# Fitting a nanobody to a PIN domain protein

The target is a PIN domain-containing protein from the Bacteroidota/Chlorobiota group: MPEVYLDTDVAFDIISKRSPYFETSVKLIDLFLKNKIELLFGECSLGNLFYLTFEIYKLEDSTKLLEDFTASCKIISGGKTALREALRSEFHDKEDALQYYTALNYGADYFITRNVKDYKKATENLQVLTPMEFLNSF

The starting binder is a nanobody (VHH): QVQLVESGGGLVQAGGSLRLSCAASGITISRLSMAWYRQDPGKQRALVARIDTEGDTIYDDSVKGRFTISRDNAKNTVHLQMNSLKPEDTAVYYCNADLRLGYVEYWGQGTQVTVSS

Predicted structure:
Amino acid sequence: MPEVYLDTDVAFDIISKRSPYFETSVKLIDLFLKNKIELLFGECSLGNLFYLTFEIYKLEDSTKLLEDFTASCKIISGGKTALREALRSEFHDKEDALQYYTALNYGADYFITRNVKDYKKATENLQVLTPMEFLNSF
Amino acid sequence: QVQLVESGGGLVQAGGSLRLSCAASGITISRLSMAWYRQDPGKQRALVARIDTEGDTIYDDSVKGRFTISRDNAKNTVHLQMNSLKPEDTAVYYCNADLRLGYVEYWGQGTQVTVSS
């Protein structure tokens, strides 16, 4: 079963159901519910997700939304190894790098982001796709 | 297509027992919160029992100690064991499946439970 890493923006799209990403989020959740994929999210990005949910957008029922999301995901950690790889990488955005190396070292099958161009420097065996590109592969 | 199919309803004497079953197809229930609701004529559906993905349960006060919800993820089924039935337990019972992120909610067609005095 494919293990699919969701970057922070995609995770927040799912939680917030925000436009124009709602239809894509519905399809990803449908695959998860049909046991076609596993969802991964990095512990390294929980702080950002909390900040977006509780402080920036102040979503209604934020605690319940985050409980439900994290129950649907496998929360993975990269530790010092992923941190060092991210800091030493050629990525412009080191936070993006941290997520990427966390997913890579865990052994994720796919890395899902809206901004695939940010990952042009990725030379490893982890496919980086937009949500739509990933969904079209089924 | 996703389907939830209830069975096990019927007519029973007060003090008796029934076991309701809900078989799911087209979806794996292991990732869903499962519940039984009841509906009285002219009223909205009311929660009877819920079991989450981790096995934690919630019961309406009127059924505590008499009803037991359980799930069998391997068989993709949910059950409601109904003991010490009372005439006021008479209703249509519905199986419900919910992700709780607000994306997806499924309902069965319902099964009638009738408890005679």
């Amino acid at each position: 079963m494919p293990e699919v890493y969701l970057d922070t923006d995609v995770a927040f799209d799912i939680i917030s159901k925000r436009s124009p990403y709602f239809e894509t989020s519905v399809k990803l959740i449908d695959l998860f519910l049909k046991n076609k994929i596993e969802l991964l999210f990095g512990e390294c990005s929980l702080g950002n997700l909390f900040y977006l949910t509780f402080e920036i957008y102040k979503l209604e029922d934020s605690t319940k939304l985050l409980e439900d999301f994290t129950a649907s995901c496998k929360i993975i950690s990269g530790g010092k190894t992923a941190l060092r790889e991210a800091l030493r990488s050629e990525f412009h955005d080191k936070e993006d790098a941290l997520q990427y190396y966390t997913a890579l070292n865990y052994g994720a099958d796919y890395f899902i982001t809206r901004n695939v161009k940010d990952y042009k420097k990725a030379t490893e065996n982890l496919q980086v796709l937009t949500p739509m590109e990933f969904l079209n592969s089924f | 297509q996703v389907q939830l199919v209830e069975s096990g309803g019927g007519l029973v004497q007060a003090g008796g027992s029934l076991r309701l079953s809900c078989a799911a197809s087209g979806i794996t229930i292991s990732r869903l919160s499962m519940a039984w609701y009841r509906q009285d004529p002219g009223k909205q559906r009311a929660l009877v029992a819920r079991i989450d993905t981790e096995g934690d349960t919630i019961y309406d006060d009127s059924v505590k100690g008499r009803f037991t919800i359980s799930r069998d993820n391997a068989k993709n089924t949910v059950h409601l064991q109904m003991n010490s039935l009372k005439p006021e337990d008479t209703a249509v019972y519905y199986c419900n499946a919910d992700l709780r992120l607000g994306y997806v909610e499924y309902w069965g067609q319902g099964t009638q439970v009738t408890v005679s005095s």

The site is mostly helical, with hydrophobic target residues such as Ile29, Leu33 and Phe69 alongside charged ones such as Lys17, Lys64 and Asp68. The nanobody's CDR3 loop lies across this surface, while CDR1 reaches toward target Asn35 and Glu38. Numbering runs sequentially along each chain, with no antibody scheme.

Every structure and every change in binding here is computed, and none is confirmed by experiment. Each design is built from, and compared with, the baseline: the best design so far.

## The CDR3 loop and its surroundings

Q: True or false: a design with R31L, L99M, R100H and Y103Q is predicted to outperform the baseline.

A: False, the two roughly tie, so the baseline stays. Binder position 31 loses its hydrogen bonds and its salt bridge to target Glu38, and Gln103 covers less surface than tyrosine. But the pose shifts: Met99 reaches target Asp68, His100 settles against target Ile29 and Phe69, and the binder picks up target Lys34. Gains may offset losses.

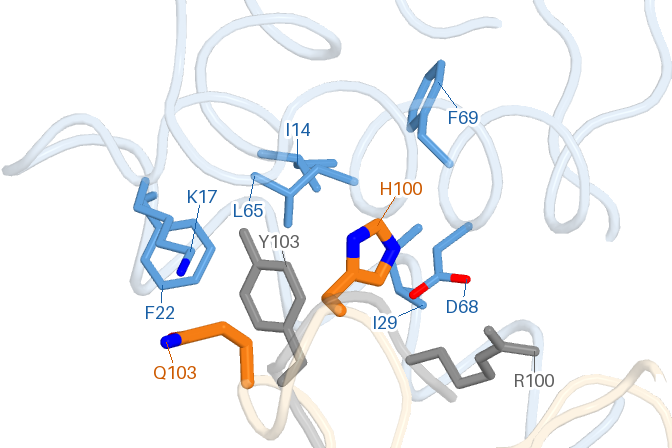
Y103Q and R100H near target Lys17, Phe22, Asp68 and Phe69, with old side chains gray, new ones orange and target residues blue. Throughout, dashed lines are the polar contacts of just the one model drawn; the text counts only contacts that most of the models share.

Q: Can L101I out-bind the baseline in the prediction?

A: Yes, it can, and it becomes the new baseline. Like leucine, binder Ile101 touches target Asp68 and Phe69 and makes a backbone hydrogen bond to target Lys17. It also reaches target Leu65. Moving the side chain's branch closer to the backbone seems to suit this hydrophobic patch.

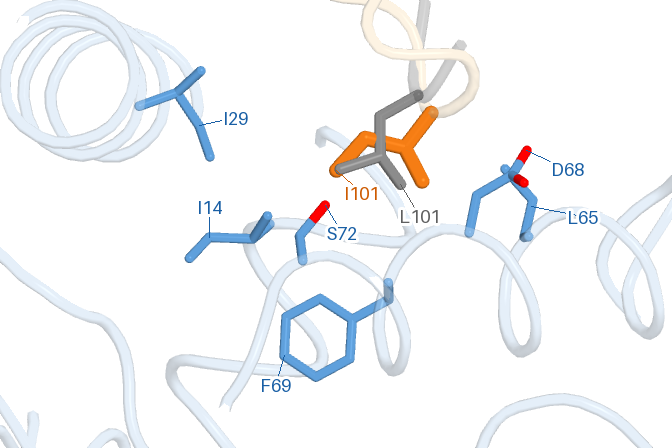
L101I beside target Leu65, Asp68 and Phe69.

Q: How do L99Y and R100K change predicted affinity?

A: They probably lower it. Binder Tyr99 adds contact with target Phe32 and a hydrogen bond to target Ser72. Lys100, though still positive, loses the salt bridge that arginine makes to target Asp68 in this baseline, plus a backbone bond to target Lys64. Either substitution could be responsible.

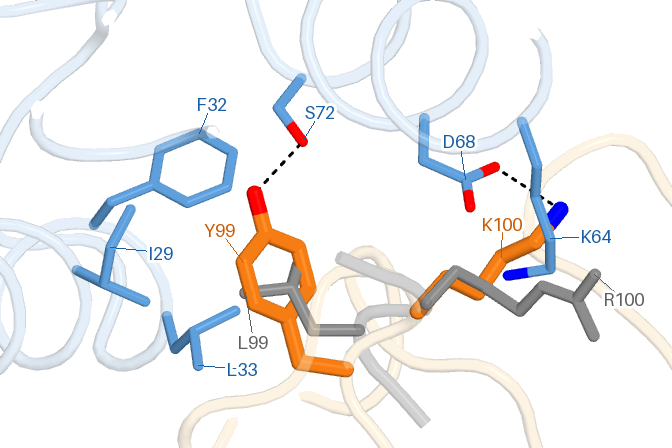
L99Y and R100K near target Phe32, Lys64, Asp68 and Ser72.

Q: True or false: R100G is expected to beat the baseline.

A: False, it underperforms. Binder Gly100 only grazes target Lys64 and Asp68. The like-charge pairing with that lysine disappears, but so do the salt bridge and backbone bond. Glycine's flexibility may also loosen the loop.

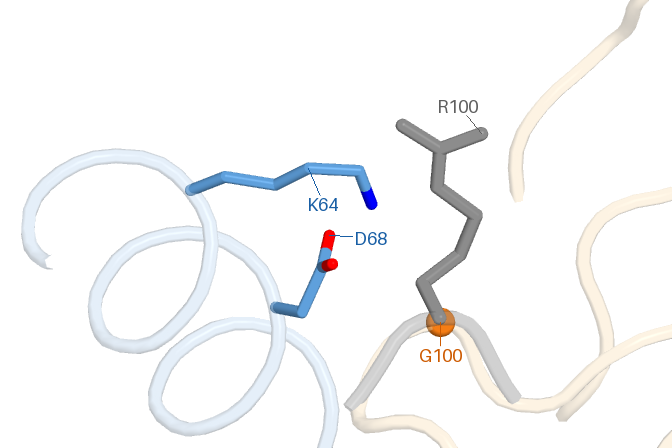
R100G beside target Lys64 and Asp68.

## CDR1 and the far end of CDR3

Q: Can T28A with Y103W bind more tightly in the model?

A: No, it falls far short, with no reliable pose. In the baseline, binder Thr28 hydrogen-bonds to target Asn35, while Tyr103 lies among target Phe22, Val26 and Ile29 and bonds to the backbone of target Ile14. Tryptophan lacks that hydroxyl and may be too bulky, but its effect cannot be separated from alanine's.

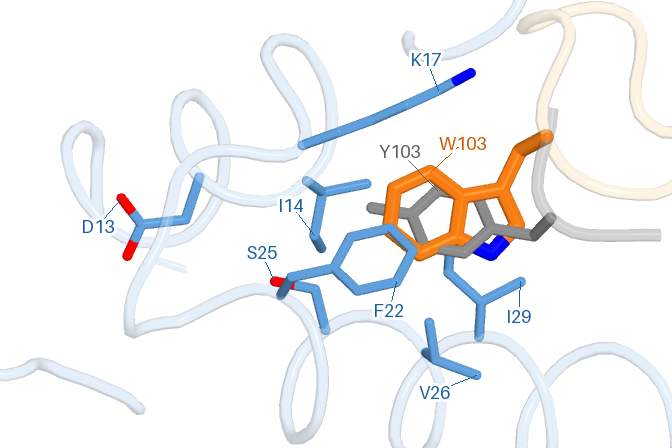
Y103W among target Ile14, Phe22, Val26 and Ile29.

Q: What does R31W do to computed affinity?

A: It probably lowers it sharply, and no dependable pose emerges. Binder Arg31 hydrogen-bonds to target Asn35 and the backbones of target Phe32 and Ile37, and pairs with target Glu38. A rigid, uncharged ring is unlikely to reproduce that network.

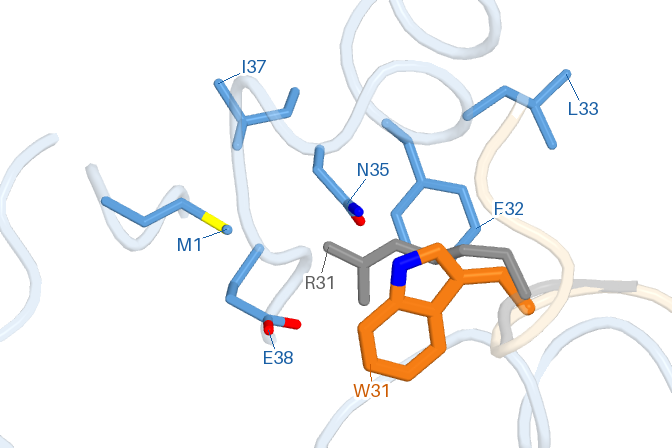
R31W, laid onto the earlier design's pose, near target Phe32, Asn35, Ile37 and Glu38.

Q: True or false: G102R outperforms the baseline in the prediction.

A: False, it does far worse and finds no convincing pose. Binder Gly102 just brushes target Lys17. Arginine could bring crowding and charge repulsion, or the loop may need a backbone shape that glycine adopts easily.

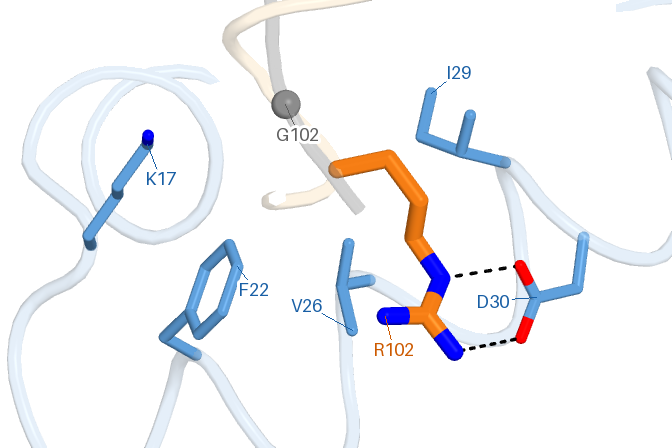
G102R near target Lys17, Val26 and Ile29.

Q: Is T28P with G102I predicted to out-bind the baseline?

A: No, it falls far short. Binder Ile102 gains contact with target Val26 and Ile29, but neighboring Tyr103 loses target Val26. Pro28 gives up the hydrogen bond to target Asn35, and binder Arg31 loses its bond to target Ile37. The new packing may come at the expense of existing contacts.

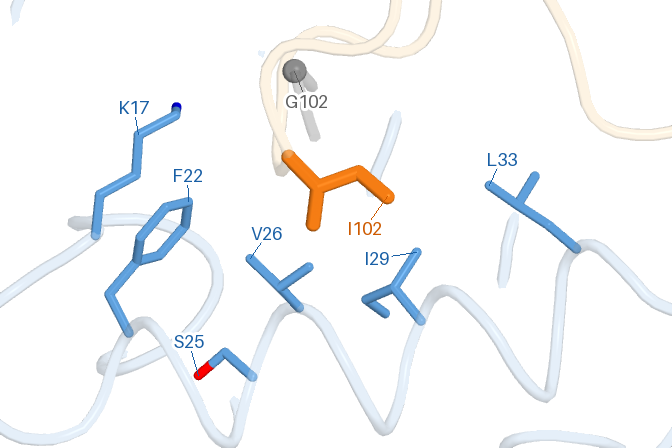
G102I beside target Val26 and Ile29.

Q: How do T53N, E54S, Y103L and V104P change modelled affinity?

A: They probably lower it greatly, leaving no trustworthy pose. Binder CDR2 positions 53 and 54 hardly meet target Ala71 in the baseline. The CDR3 substitutions look likelier causes, though neither is isolated: leucine removes Tyr103's ring and hydroxyl, and proline constrains the backbone where Val104 rests on target Leu33.

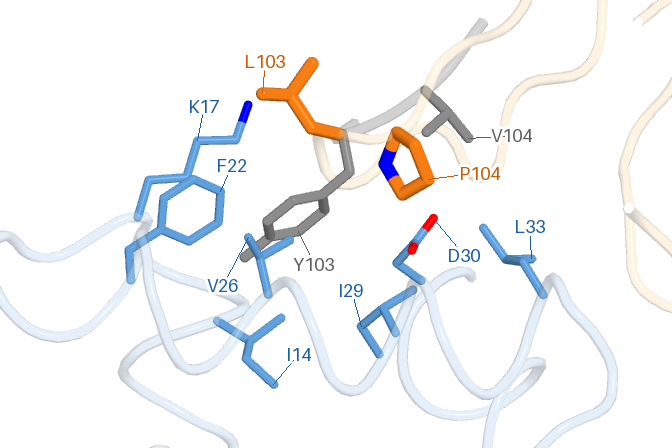
Y103L and V104P near target Ile14, Phe22 and Leu33.

Q: True or false: R100Y should bind better than the baseline, going by the model.

A: False, it underperforms. Binder Tyr100 trades the salt bridge for hydrogen bonds and broad packing on target Ile14, Ile29, Leu65 and Phe69. Meanwhile, binder Ile101 leaves target Asp68 and Phe69 for target Asp61 and Lys64. The tyrosine appears to displace a neighbor that suits the patch better.

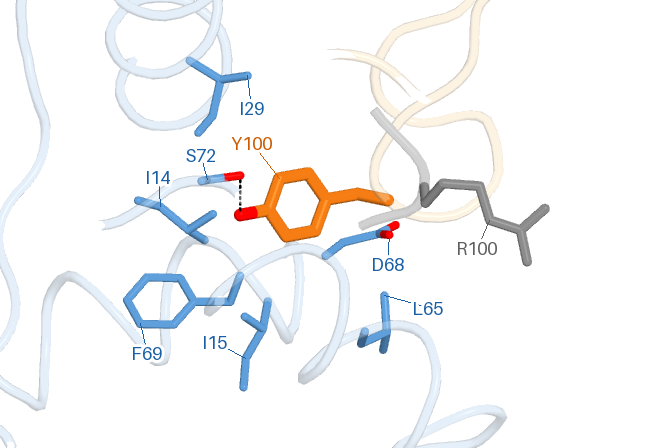
R100Y near target Ile29, Leu65, Asp68 and Phe69, with the old binder laid onto the new pose.

## Around target Leu33 and Glu38

Q: Can L32Y with T53S improve on the baseline's predicted binding?

A: No, it falls far short and has no credible pose. Binder Leu32 sits against target Leu33, where tyrosine may be too large. Thr53 makes little contact with target Ala71, but its replacement could still contribute.

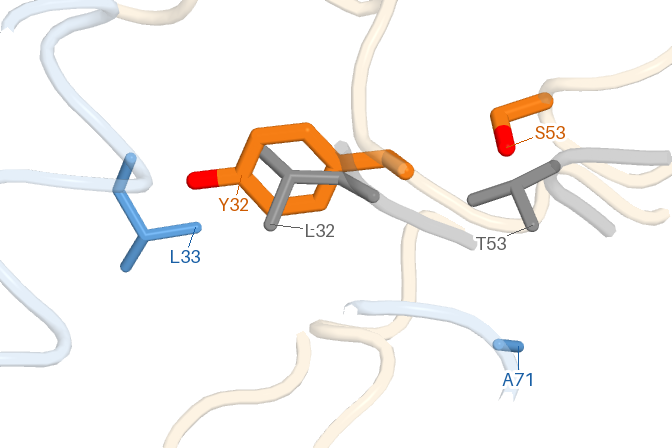
L32Y and T53S near target Leu33 and Ala71.

Q: How is R31D expected to change affinity?

A: It probably lowers it steeply, with no reliable pose. Aspartate cannot donate arginine's side-chain hydrogen bonds, and its negative charge would likely repel target Glu38.

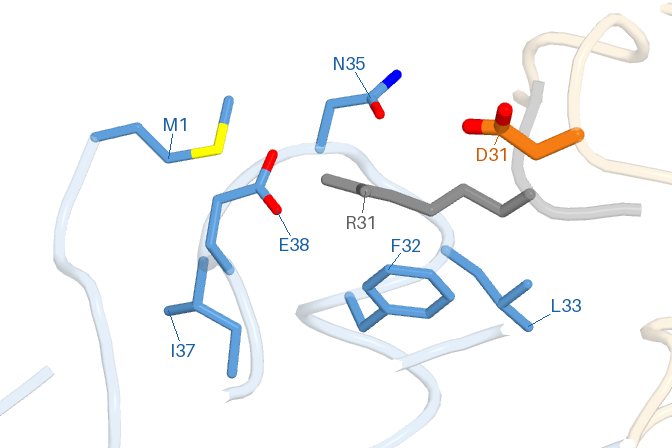
R31D near target Asn35, Ile37 and Glu38.

Q: True or false: R31F comes out ahead in predicted binding.

A: False, it lands far behind, again without a dependable pose. Phenylalanine offers nothing to arginine's polar partners. Since leucine is tolerated here in the first design, with other substitutions and a shifted pose, ring bulk may matter as well as lost bonds.

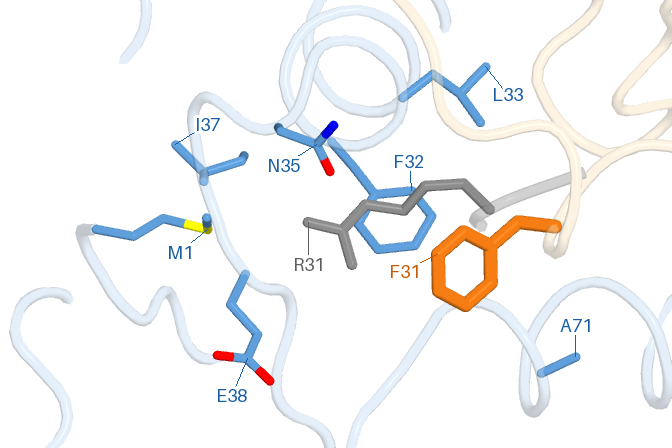
R31F near target Phe32, Asn35 and Glu38.

Q: Can R31T, E54V, L99R and V104M together out-bind the baseline in the model?

A: No, they fall far short, and the pose is unresolved. Binder Thr31 is probably too short for arginine's network, and Arg99 puts a charge where leucine meets target Ile29 and Leu33. Both are plausible causes, but the other substitutions cannot be excluded.

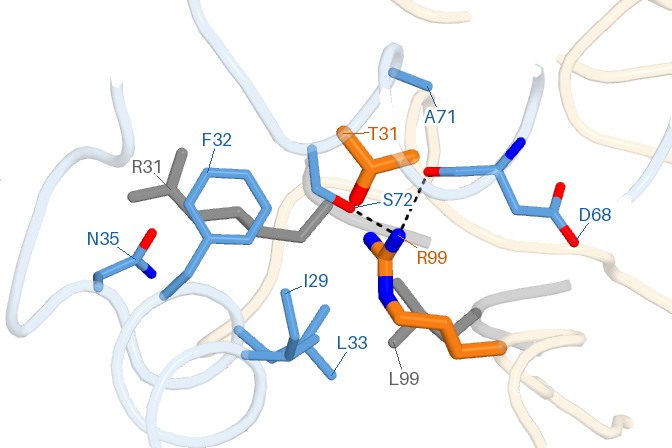
L99R and R31T near target Ile29, Leu33 and Asn35.

## The rim and the Lys64–Asp68 helix

Q: How do T28Y and T53I change predicted affinity?

A: They probably raise it, and both enter the baseline. Binder Tyr28 exchanges the hydrogen bond to target Asn35 for packing on that residue and target Lys34. Ile53 now rests on target Ala71, a natural hydrophobic match. Elsewhere, binder Leu99 gains target Phe32 and Ile101 gains a backbone bond to target Asp68, although Arg31 loses its bond to target Ile37. The credit cannot be divided.

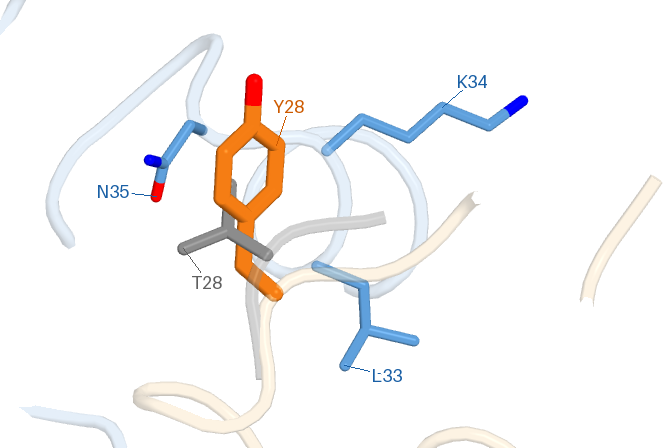
T28Y beside target Leu33, Lys34 and Asn35.

Q: True or false: Y28Q with I101Y is predicted to outperform this baseline.

A: False, it does far worse, with no convincing pose. Binder Ile101 now nestles among target Ile14, Ile29, Leu65 and Phe69, a space that tyrosine may overfill. Gln28 also removes the ring lying on target Lys34, so the cause remains uncertain.

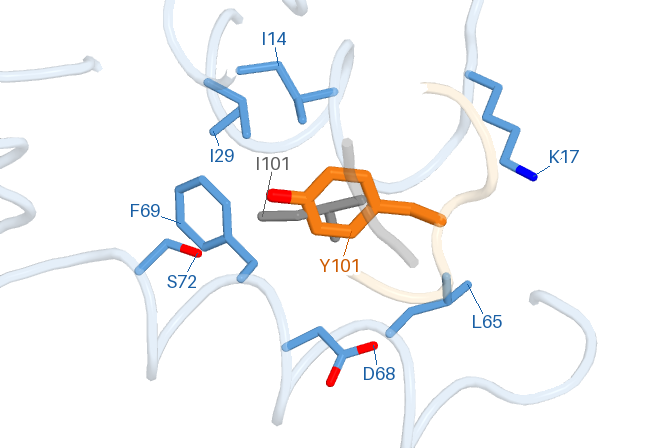
I101Y among target Ile14, Ile29, Leu65 and Phe69.

Q: Can Y28T, L32I, D98N and R100A out-bind the baseline in the prediction?

A: Yes, they can, and all are kept. Binder Thr28 returns, making a backbone-to-backbone bond with target Leu33. Ile32 keeps leucine's contact there, and Arg31 regains target Ile37.

In CDR3, Asn98 gives up a salt bridge to target Lys64 but removes a negative charge near target Asp68. Ala100 drops arginine's salt bridge, by now to target Asp61, while its backbone bonds to target Lys17 and Asp68. Backbone fit may count for more than these charge pairs, though no substitution is tested alone.

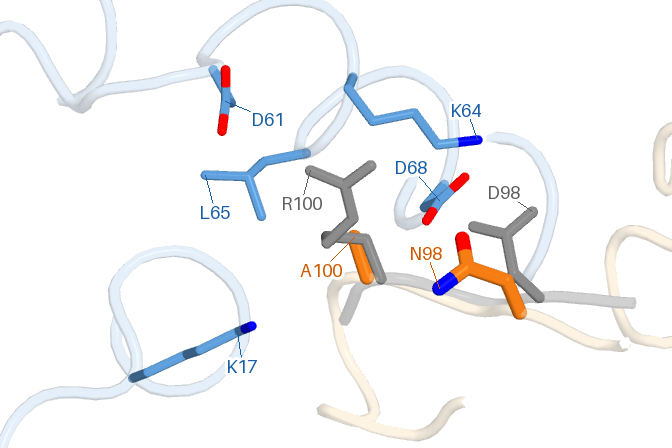
R100A and D98N near target Lys17, Asp61, Lys64 and Asp68.

## The whole interface

That last design is the best overall, with a confidently modelled interface and far better predicted binding than the start. It carries L32I, T53I, D98N, R100A and L101I: QVQLVESGGGLVQAGGSLRLSCAASGITISRISMAWYRQDPGKQRALVARIDIEGDTIYDDSVKGRFTISRDNAKNTVHLQMNSLKPEDTAVYYCNANLAIGYVEYWGQGTQVTVSS

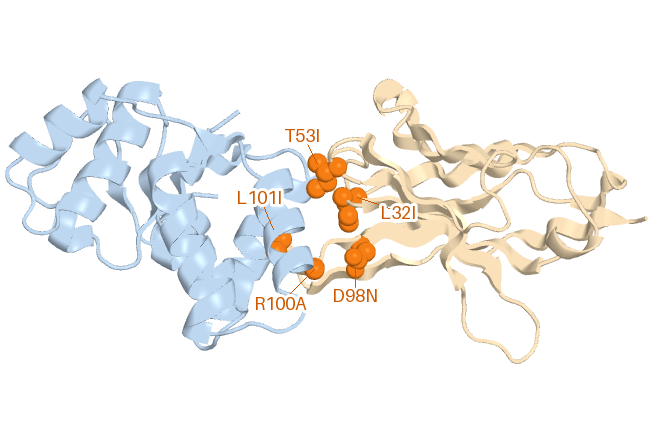
The final complex, with the target pale blue, the binder pale orange and side chains that differ from the start as orange spheres.

The predictions favor a binder anchored by CDR3 and CDR1. Ile101 fills the hydrophobic patch formed by target Ile14, Ile29, Leu65 and Phe69, and Arg31 supplies hydrogen bonds and a salt bridge around target Asn35 and Glu38. Medium aliphatic side chains suit binder positions 32 and 99 against target Leu33, and position 53 against target Ala71. Gly102 is best retained, as is Tyr103 beside target Lys17 and Phe22.

Binder position 100 can do without a charge when its backbone bonds to the target, at least with alanine and its accompanying substitutions. Position 28 accommodates threonine or tyrosine.

The predictions argue against aromatic or acidic residues at binder position 31, bulk at 102, and glycine or tyrosine at 100. Larger rings at 32, 99, 101 and 103 also look risky, though that evidence comes only from combined substitutions.